The target was a RiboL-PSP-HEPN domain-containing protein from Burkholderiales. Its site was a largely helical surface of aromatic and aliphatic side chains, together with two arginines and a short acidic loop.

Target sequence: MVKKKPYQDLDDLEKLRKQWRKLSGLHHREEWSAVIIRAATAAEIASNLAIRHEFEARSEFDTKFVNSLLVWANGLQGKVTRLLKPLYEGSPKAKELKPLITVMERINSKRNAVAHAGEFCSSGEADSVVNDCRTFAEGIVGLYHHNFKLKEHKFESED

The starting design was a helical minibinder of 66 residues: MTPAEQQARARELTRQSRALAPRGSPETQRIAEILIDFIMRNVNPESLEGMEAHLREFEAVDRRRQ

Backbone model:
Amino acid sequence: MVKKKPYQDLDDLEKLRKQWRKLSGLHHREEWSAVIIRAATAAEIASNLAIRHEFEARSEFDTKFVNSLLVWANGLQGKVTRLLKPLYEGSPKAKELKPLITVMERINSKRNAVAHAGEFCSSGEADSVVNDCRTFAEGIVGLYHHNFKLKEHKFESED
Amino acid sequence: MTPAEQQARARELTRQSRALAPRGSPETQRIAEILIDFIMRNVNPESLEGMEAHLREFEAVDRRRQ
């Protein structure tokens, strides 16, 4: 039997897929605020994947340093706008990132409203953030993993 | 620690990071500047602790290369 890794030792794709599965369970239980928080976490993991690829491909910083950076420098918006955006400047990826920044900002805005202002949210708001999360994660991860797709959830069957 | 003291500490850690960057490739130097900008926009007690720890790891990595 292959020894299973603890969650913190999973690679970024494994972490993203696990978070996506947990989000499905929360949605089934109608935990709309928790769905939004989990979707923002999934989007941040997608951002970590991209930042890690760029740092490891382009710099002499080792994996341990990059791993530590991604732990203490938490935050979806900061990672995308202050790390990923300048990393992509001058490359074809900058064009791909531009619409995804808008998608990320919607996710982050809803996450902040739930986490900091204590706002309750509707199933419609949760579904909207989940769709934005899929768009963002597939768009970002797809730059490194051709044809990457997240599993569709039944709550999106009539979209 | 006051906000002014936090900013002063962040500036010193930035200076230390820049002192190590020239030992890397031009791409490493560019990436280090992106990191510095990120840090200077996120100064708080938690990020300062994280930055200090990363600087220590960075110094250790640099020492091994010498």

All structures and effects on binding described here were computed predictions, and none was measured in a laboratory.

The binder's second helix laid Ile31, Ile34, Leu35, Phe38 and Ile39 against the nonpolar surface, while its third helix reached target Phe65 and the loop bearing Glu60 and Phe61. Each mutant was made from, and compared with, the best design so far, called the template.

Tryptophan in place of binder Ile34 was predicted to diminish binding greatly. The isoleucine had rested against target Leu83, Pro86 and Leu87, whereas the mutant could not be placed on the target with confidence. The indole ring was probably too bulky for this patch.

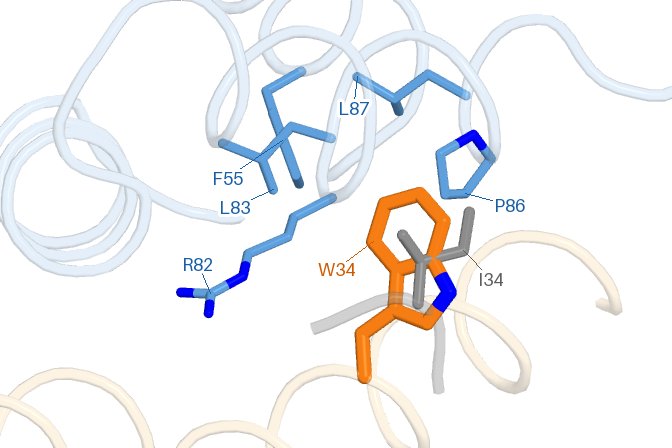
Tryptophan (orange) in place of binder Ile34 (gray), with target residues in blue, including Leu83, Pro86 and Leu87. These views use one predicted model apiece and draw its polar contacts as dashes; the text counts only contacts that most of the models share.

With glycine in place of binder Phe38, the modelled interface deteriorated severely. The ring had spanned target Ala73, Gly78, Arg82 and Leu83, and without it no reliable complex emerged. Glycine offered no side chain to bury and may also have loosened the second helix.

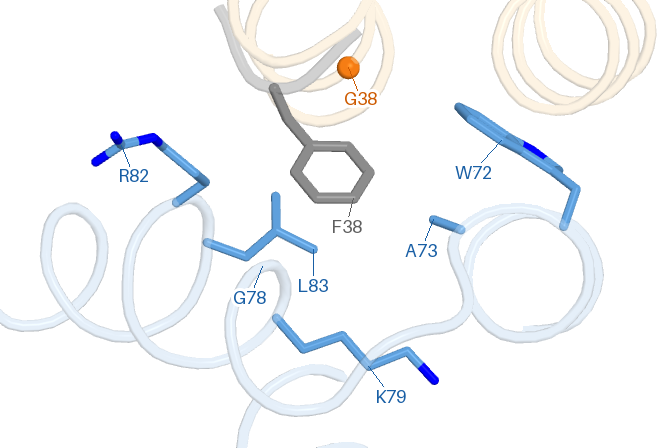
Glycine in place of binder Phe38, overlaid on the template's pose, near target Ala73, Gly78, Arg82 and Leu83.

Alanine in place of binder Ile34 was expected to diminish binding sharply. Packing against target Leu83, Pro86 and Leu87 gave way to an uncertain binding mode. Since both a smaller and a larger side chain fared badly, this patch appeared to select for size as well as hydrophobicity.

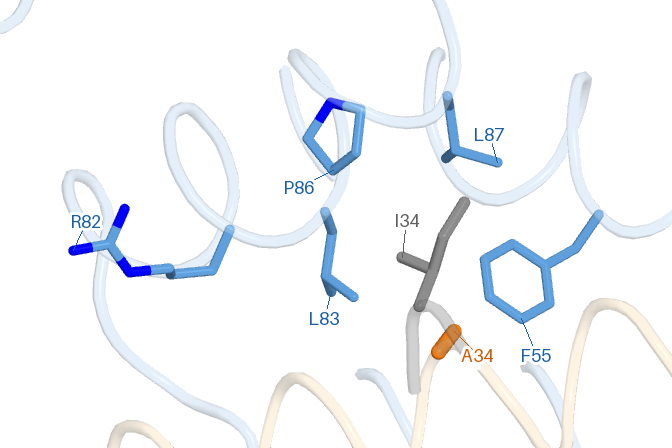
Alanine in place of binder Ile34, overlaid on the template's pose, near target Leu83, Pro86 and Leu87.

Tryptophan in place of binder Asp37 made the modelled interface deteriorate greatly. This second-helix aspartate had only grazed target Arg82, yet the mutant had no dependable placement. So slight a contact did not explain the loss.

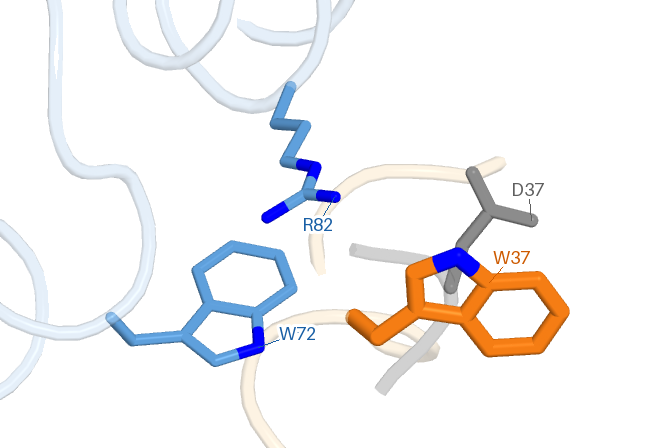
Tryptophan in place of binder Asp37, with target Trp72 and Arg82.

On the binder's third helix, asparagine in place of His54 was predicted to diminish binding markedly. Histidine had leaned on target Phe65, and the mutant's orientation was left unresolved. A small polar amide may have been a poor substitute for a ring in this template.

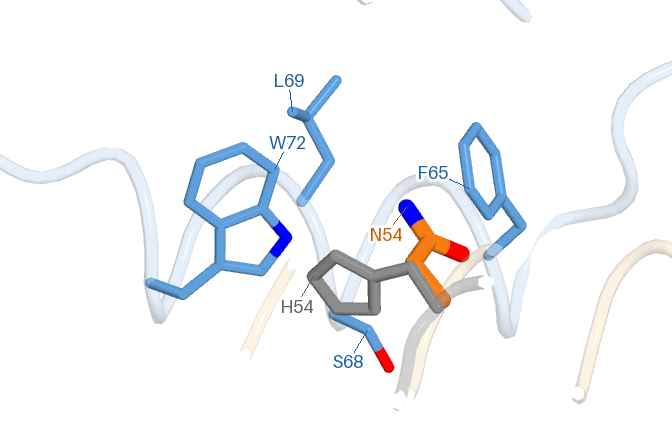
Asparagine in place of binder His54, overlaid on the template's pose, near target Phe65 and Leu69.

Tyrosine in place of binder Gly24 left the modelled interface about as good as before. This loop position went from brushing target Glu60 to lying against it, and binder Glu27 gained packing with target Arg58. The added contacts brought no evident benefit, and glycine was kept.

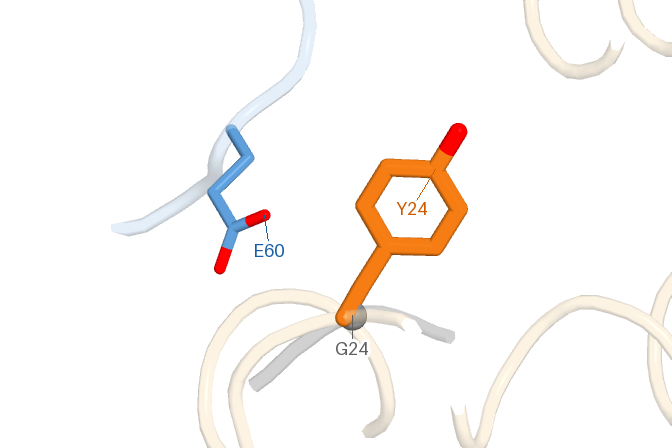
Tyrosine in place of binder Gly24, beside target Glu60.

With alanine in place of binder Arg65, the modelled interface deteriorated steeply. The arginine, at the end of the third helix, had formed a salt bridge with target Glu60. No trustworthy arrangement was found without it, suggesting that the charge pair helped to anchor the binder.

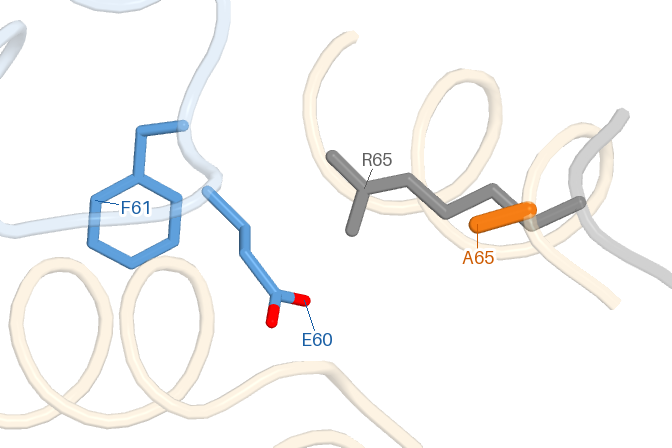
Alanine in place of binder Arg65, overlaid on the template's pose, with target Glu60 and Phe61.

Lysine in place of binder Phe38 was predicted to diminish binding severely. The mutant's contacts could not be assigned reliably, but the template's geometry would have put a positive charge near target Arg82 and Leu83. Together with the glycine result, this pointed to a need for nonpolar bulk.

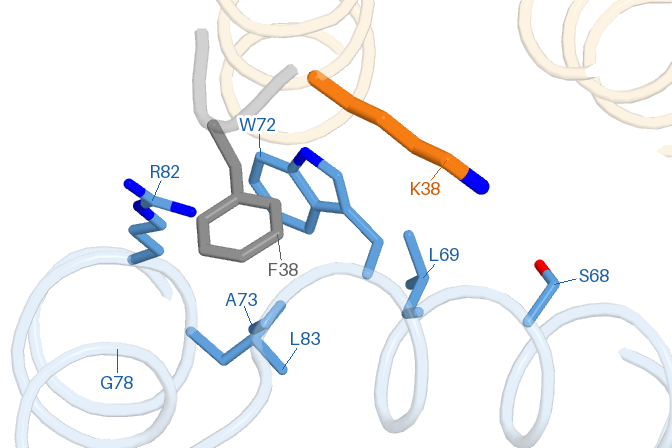
Lysine in place of binder Phe38, among target Ala73, Gly78, Arg82 and Leu83.

Isoleucine in place of binder Leu35 was predicted to boost binding greatly. Leucine had touched target Phe65 and Leu69; isoleucine kept both and added Phe55 and Phe61. The binder shifted, bringing its Gln6, Arg9 and Ala10 to target Trp72 and parting its His54 from target Phe65. As the two side chains are isomers, the gain probably came from shape, with branching nearer the backbone suiting the aromatic cluster. This mutant became the template.

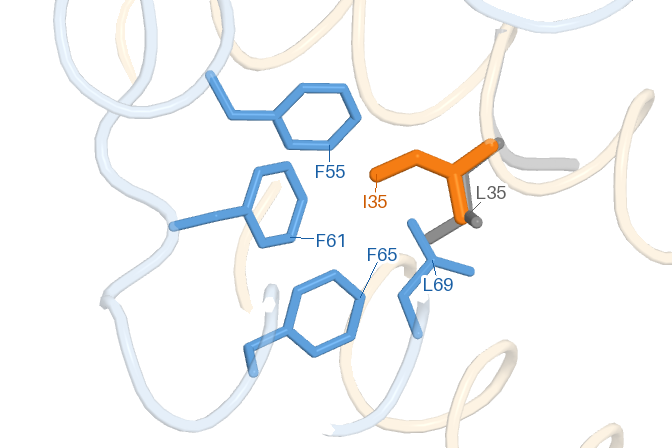
Isoleucine in place of binder Leu35, among target Phe55, Phe61, Phe65 and Leu69.

Alanine in place of binder Arg41 made little difference to predicted binding. It removed a positive charge from beside target Arg82 while preserving contact with that residue, and the binder shifted so that its Gln6 packed against target Trp72. The like charges had apparently cost little, and arginine stayed.

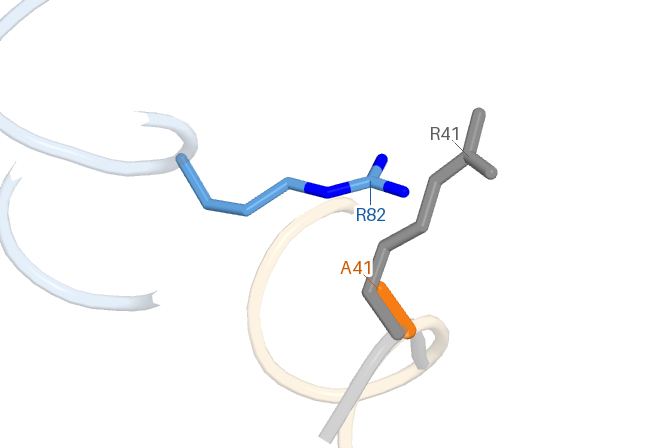
Alanine in place of binder Arg41, beside target Arg82.

With leucine in place of binder Ile31, the modelled interface deteriorated. Isoleucine had reached target Phe55, Arg58, Ser59, Phe61 and Leu87, but leucine lost Ser59 and Phe61. As the binder moved, its Ile34 also left target Leu87. Here too, the position of the branch seemed to govern the fit.

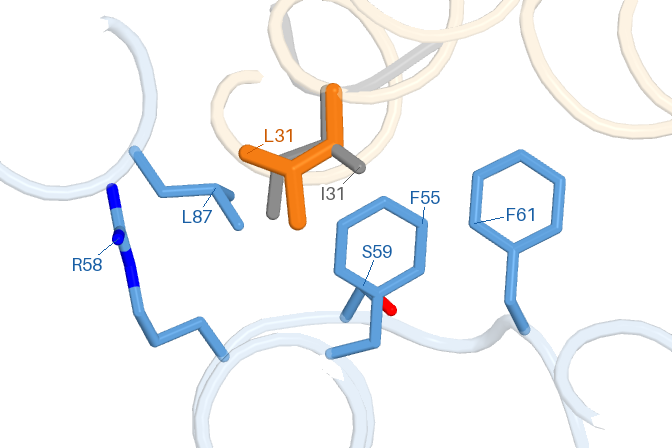
Leucine in place of binder Ile31, among target Phe55, Arg58, Ser59, Phe61 and Leu87.

In the binder's first helix, phenylalanine in place of Leu13 left predicted binding essentially level. Both side chains met target Phe65, Ser68, Leu69 and Trp72, so the ring found no new partner. A shift added contacts elsewhere, including binder Thr28 with target Ser59, but the mutation was not retained.

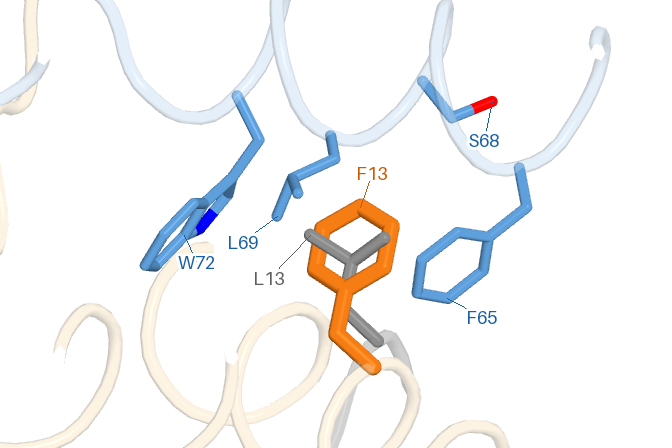
Phenylalanine in place of binder Leu13, with target Phe65, Ser68, Leu69 and Trp72.

With phenylalanine in place of binder Ile39, the modelled interface improved. Isoleucine had met only target Trp72, whereas the ring also reached Leu69, probably covering more nonpolar surface. The binder resettled: its Gln6, Arg9 and Ala10 left target Trp72 as its Ala53 arrived there, its His54 met target Phe61, and its Ser25 gained a hydrogen bond to target Glu60. The mutation joined Ile35 in the template.

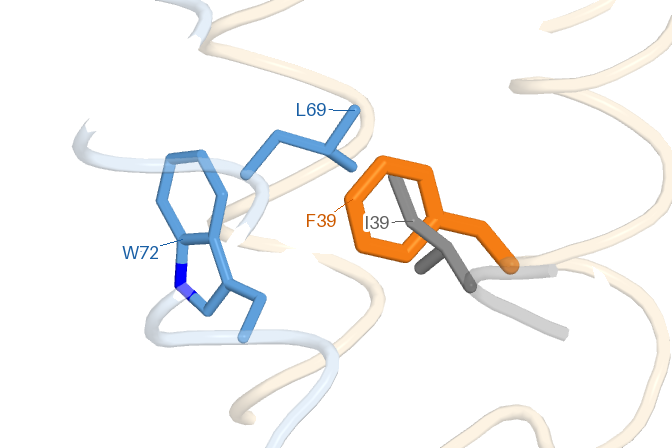
Phenylalanine in place of binder Ile39, with target Leu69 and Trp72.

Alanine in place of binder Arg41, tried in this new template, left predicted binding about the same. The like-charge pairing with target Arg82 disappeared, and this time so did most of the packing. Neither seemed decisive, and the template was unchanged.

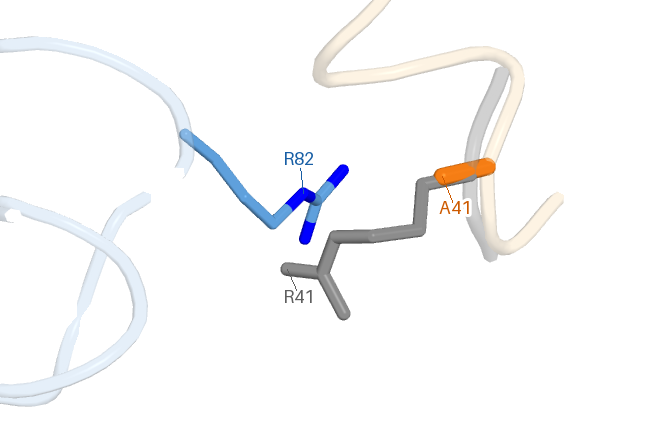
Alanine in place of binder Arg41, near target Arg82.

Isoleucine in place of binder Phe38 was predicted to diminish binding. In this template the ring had touched target Trp72, Ala73, Arg82 and Leu83, while isoleucine reached only Trp72 and Pro86. The salt bridge from binder Glu27 to target Arg58 was among the losses elsewhere. Hydrophobicity alone appeared insufficient without the ring's length and flat face.

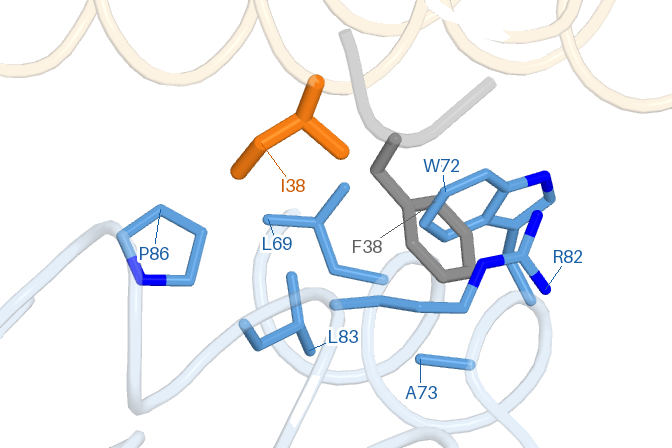
Isoleucine in place of binder Phe38, among target Trp72, Ala73, Arg82, Leu83 and Pro86.

Leucine in place of binder Phe58 was predicted to boost binding. Either residue packed from the third helix against target Phe61, and elsewhere binder Phe38 lost touch with target Trp72. These contacts did not account for the gain. Leucine was carried into the template.

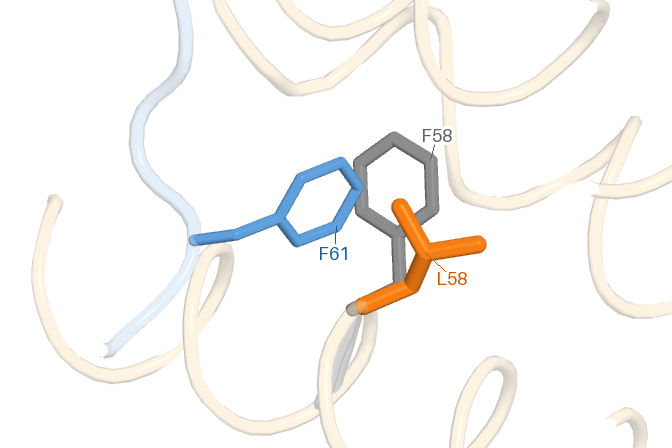
Leucine in place of binder Phe58, beside target Phe61.

With lysine in place of binder Glu46, the modelled interface held steady. The third-helix glutamate had scarcely reached target Trp72, whereas lysine lay against it. Although lysine can pair favorably with an aromatic ring, no advantage appeared, and glutamate remained.

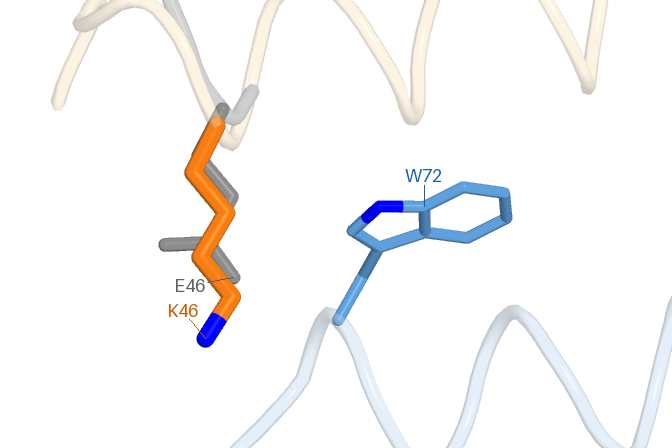
Lysine in place of binder Glu46, beside target Trp72.

The best design carried Ile35, Phe39 and Leu58, and its confidently modelled interface was greatly improved over that of the starting design: MTPAEQQARARELTRQSRALAPRGSPETQRIAEIIIDFFMRNVNPESLEGMEAHLRELEAVDRRRQ

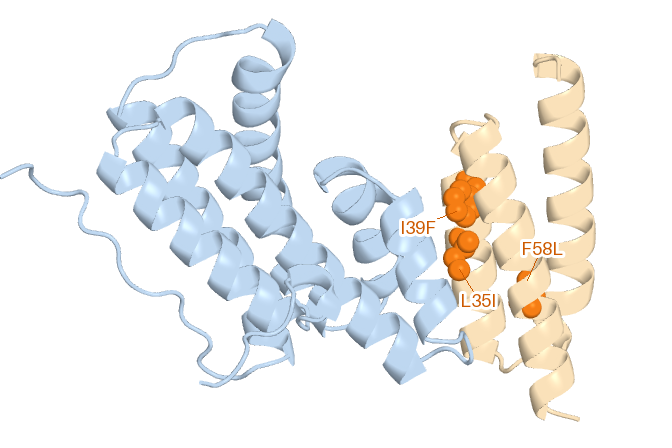
The final complex, with the target pale blue, the binder pale orange and side chains that differ from the start as orange spheres.

The predictions favored a closely fitted nonpolar face on the binder's second helix. Isoleucine suited binder positions 31 and 35, against target Phe55 and Phe61, and position 34, against target Leu83, Pro86 and Leu87. Phenylalanine suited binder position 38, beside target Arg82 and Leu83, and position 39, across target Leu69 and Trp72. On the third helix, the predictions favored His54 and Leu58 near target Phe61, and Arg65 paired with target Glu60, which binder Ser25 and Thr28 also held by hydrogen bonds.

They disfavored much larger or smaller residues at binder position 34, leucine at 31, tryptophan at 37, asparagine at 54, and loss of the ring at 38 or the arginine at 65. Extra contacts at the rim did little for predicted binding, which depended far more on side-chain shape at the center of the site.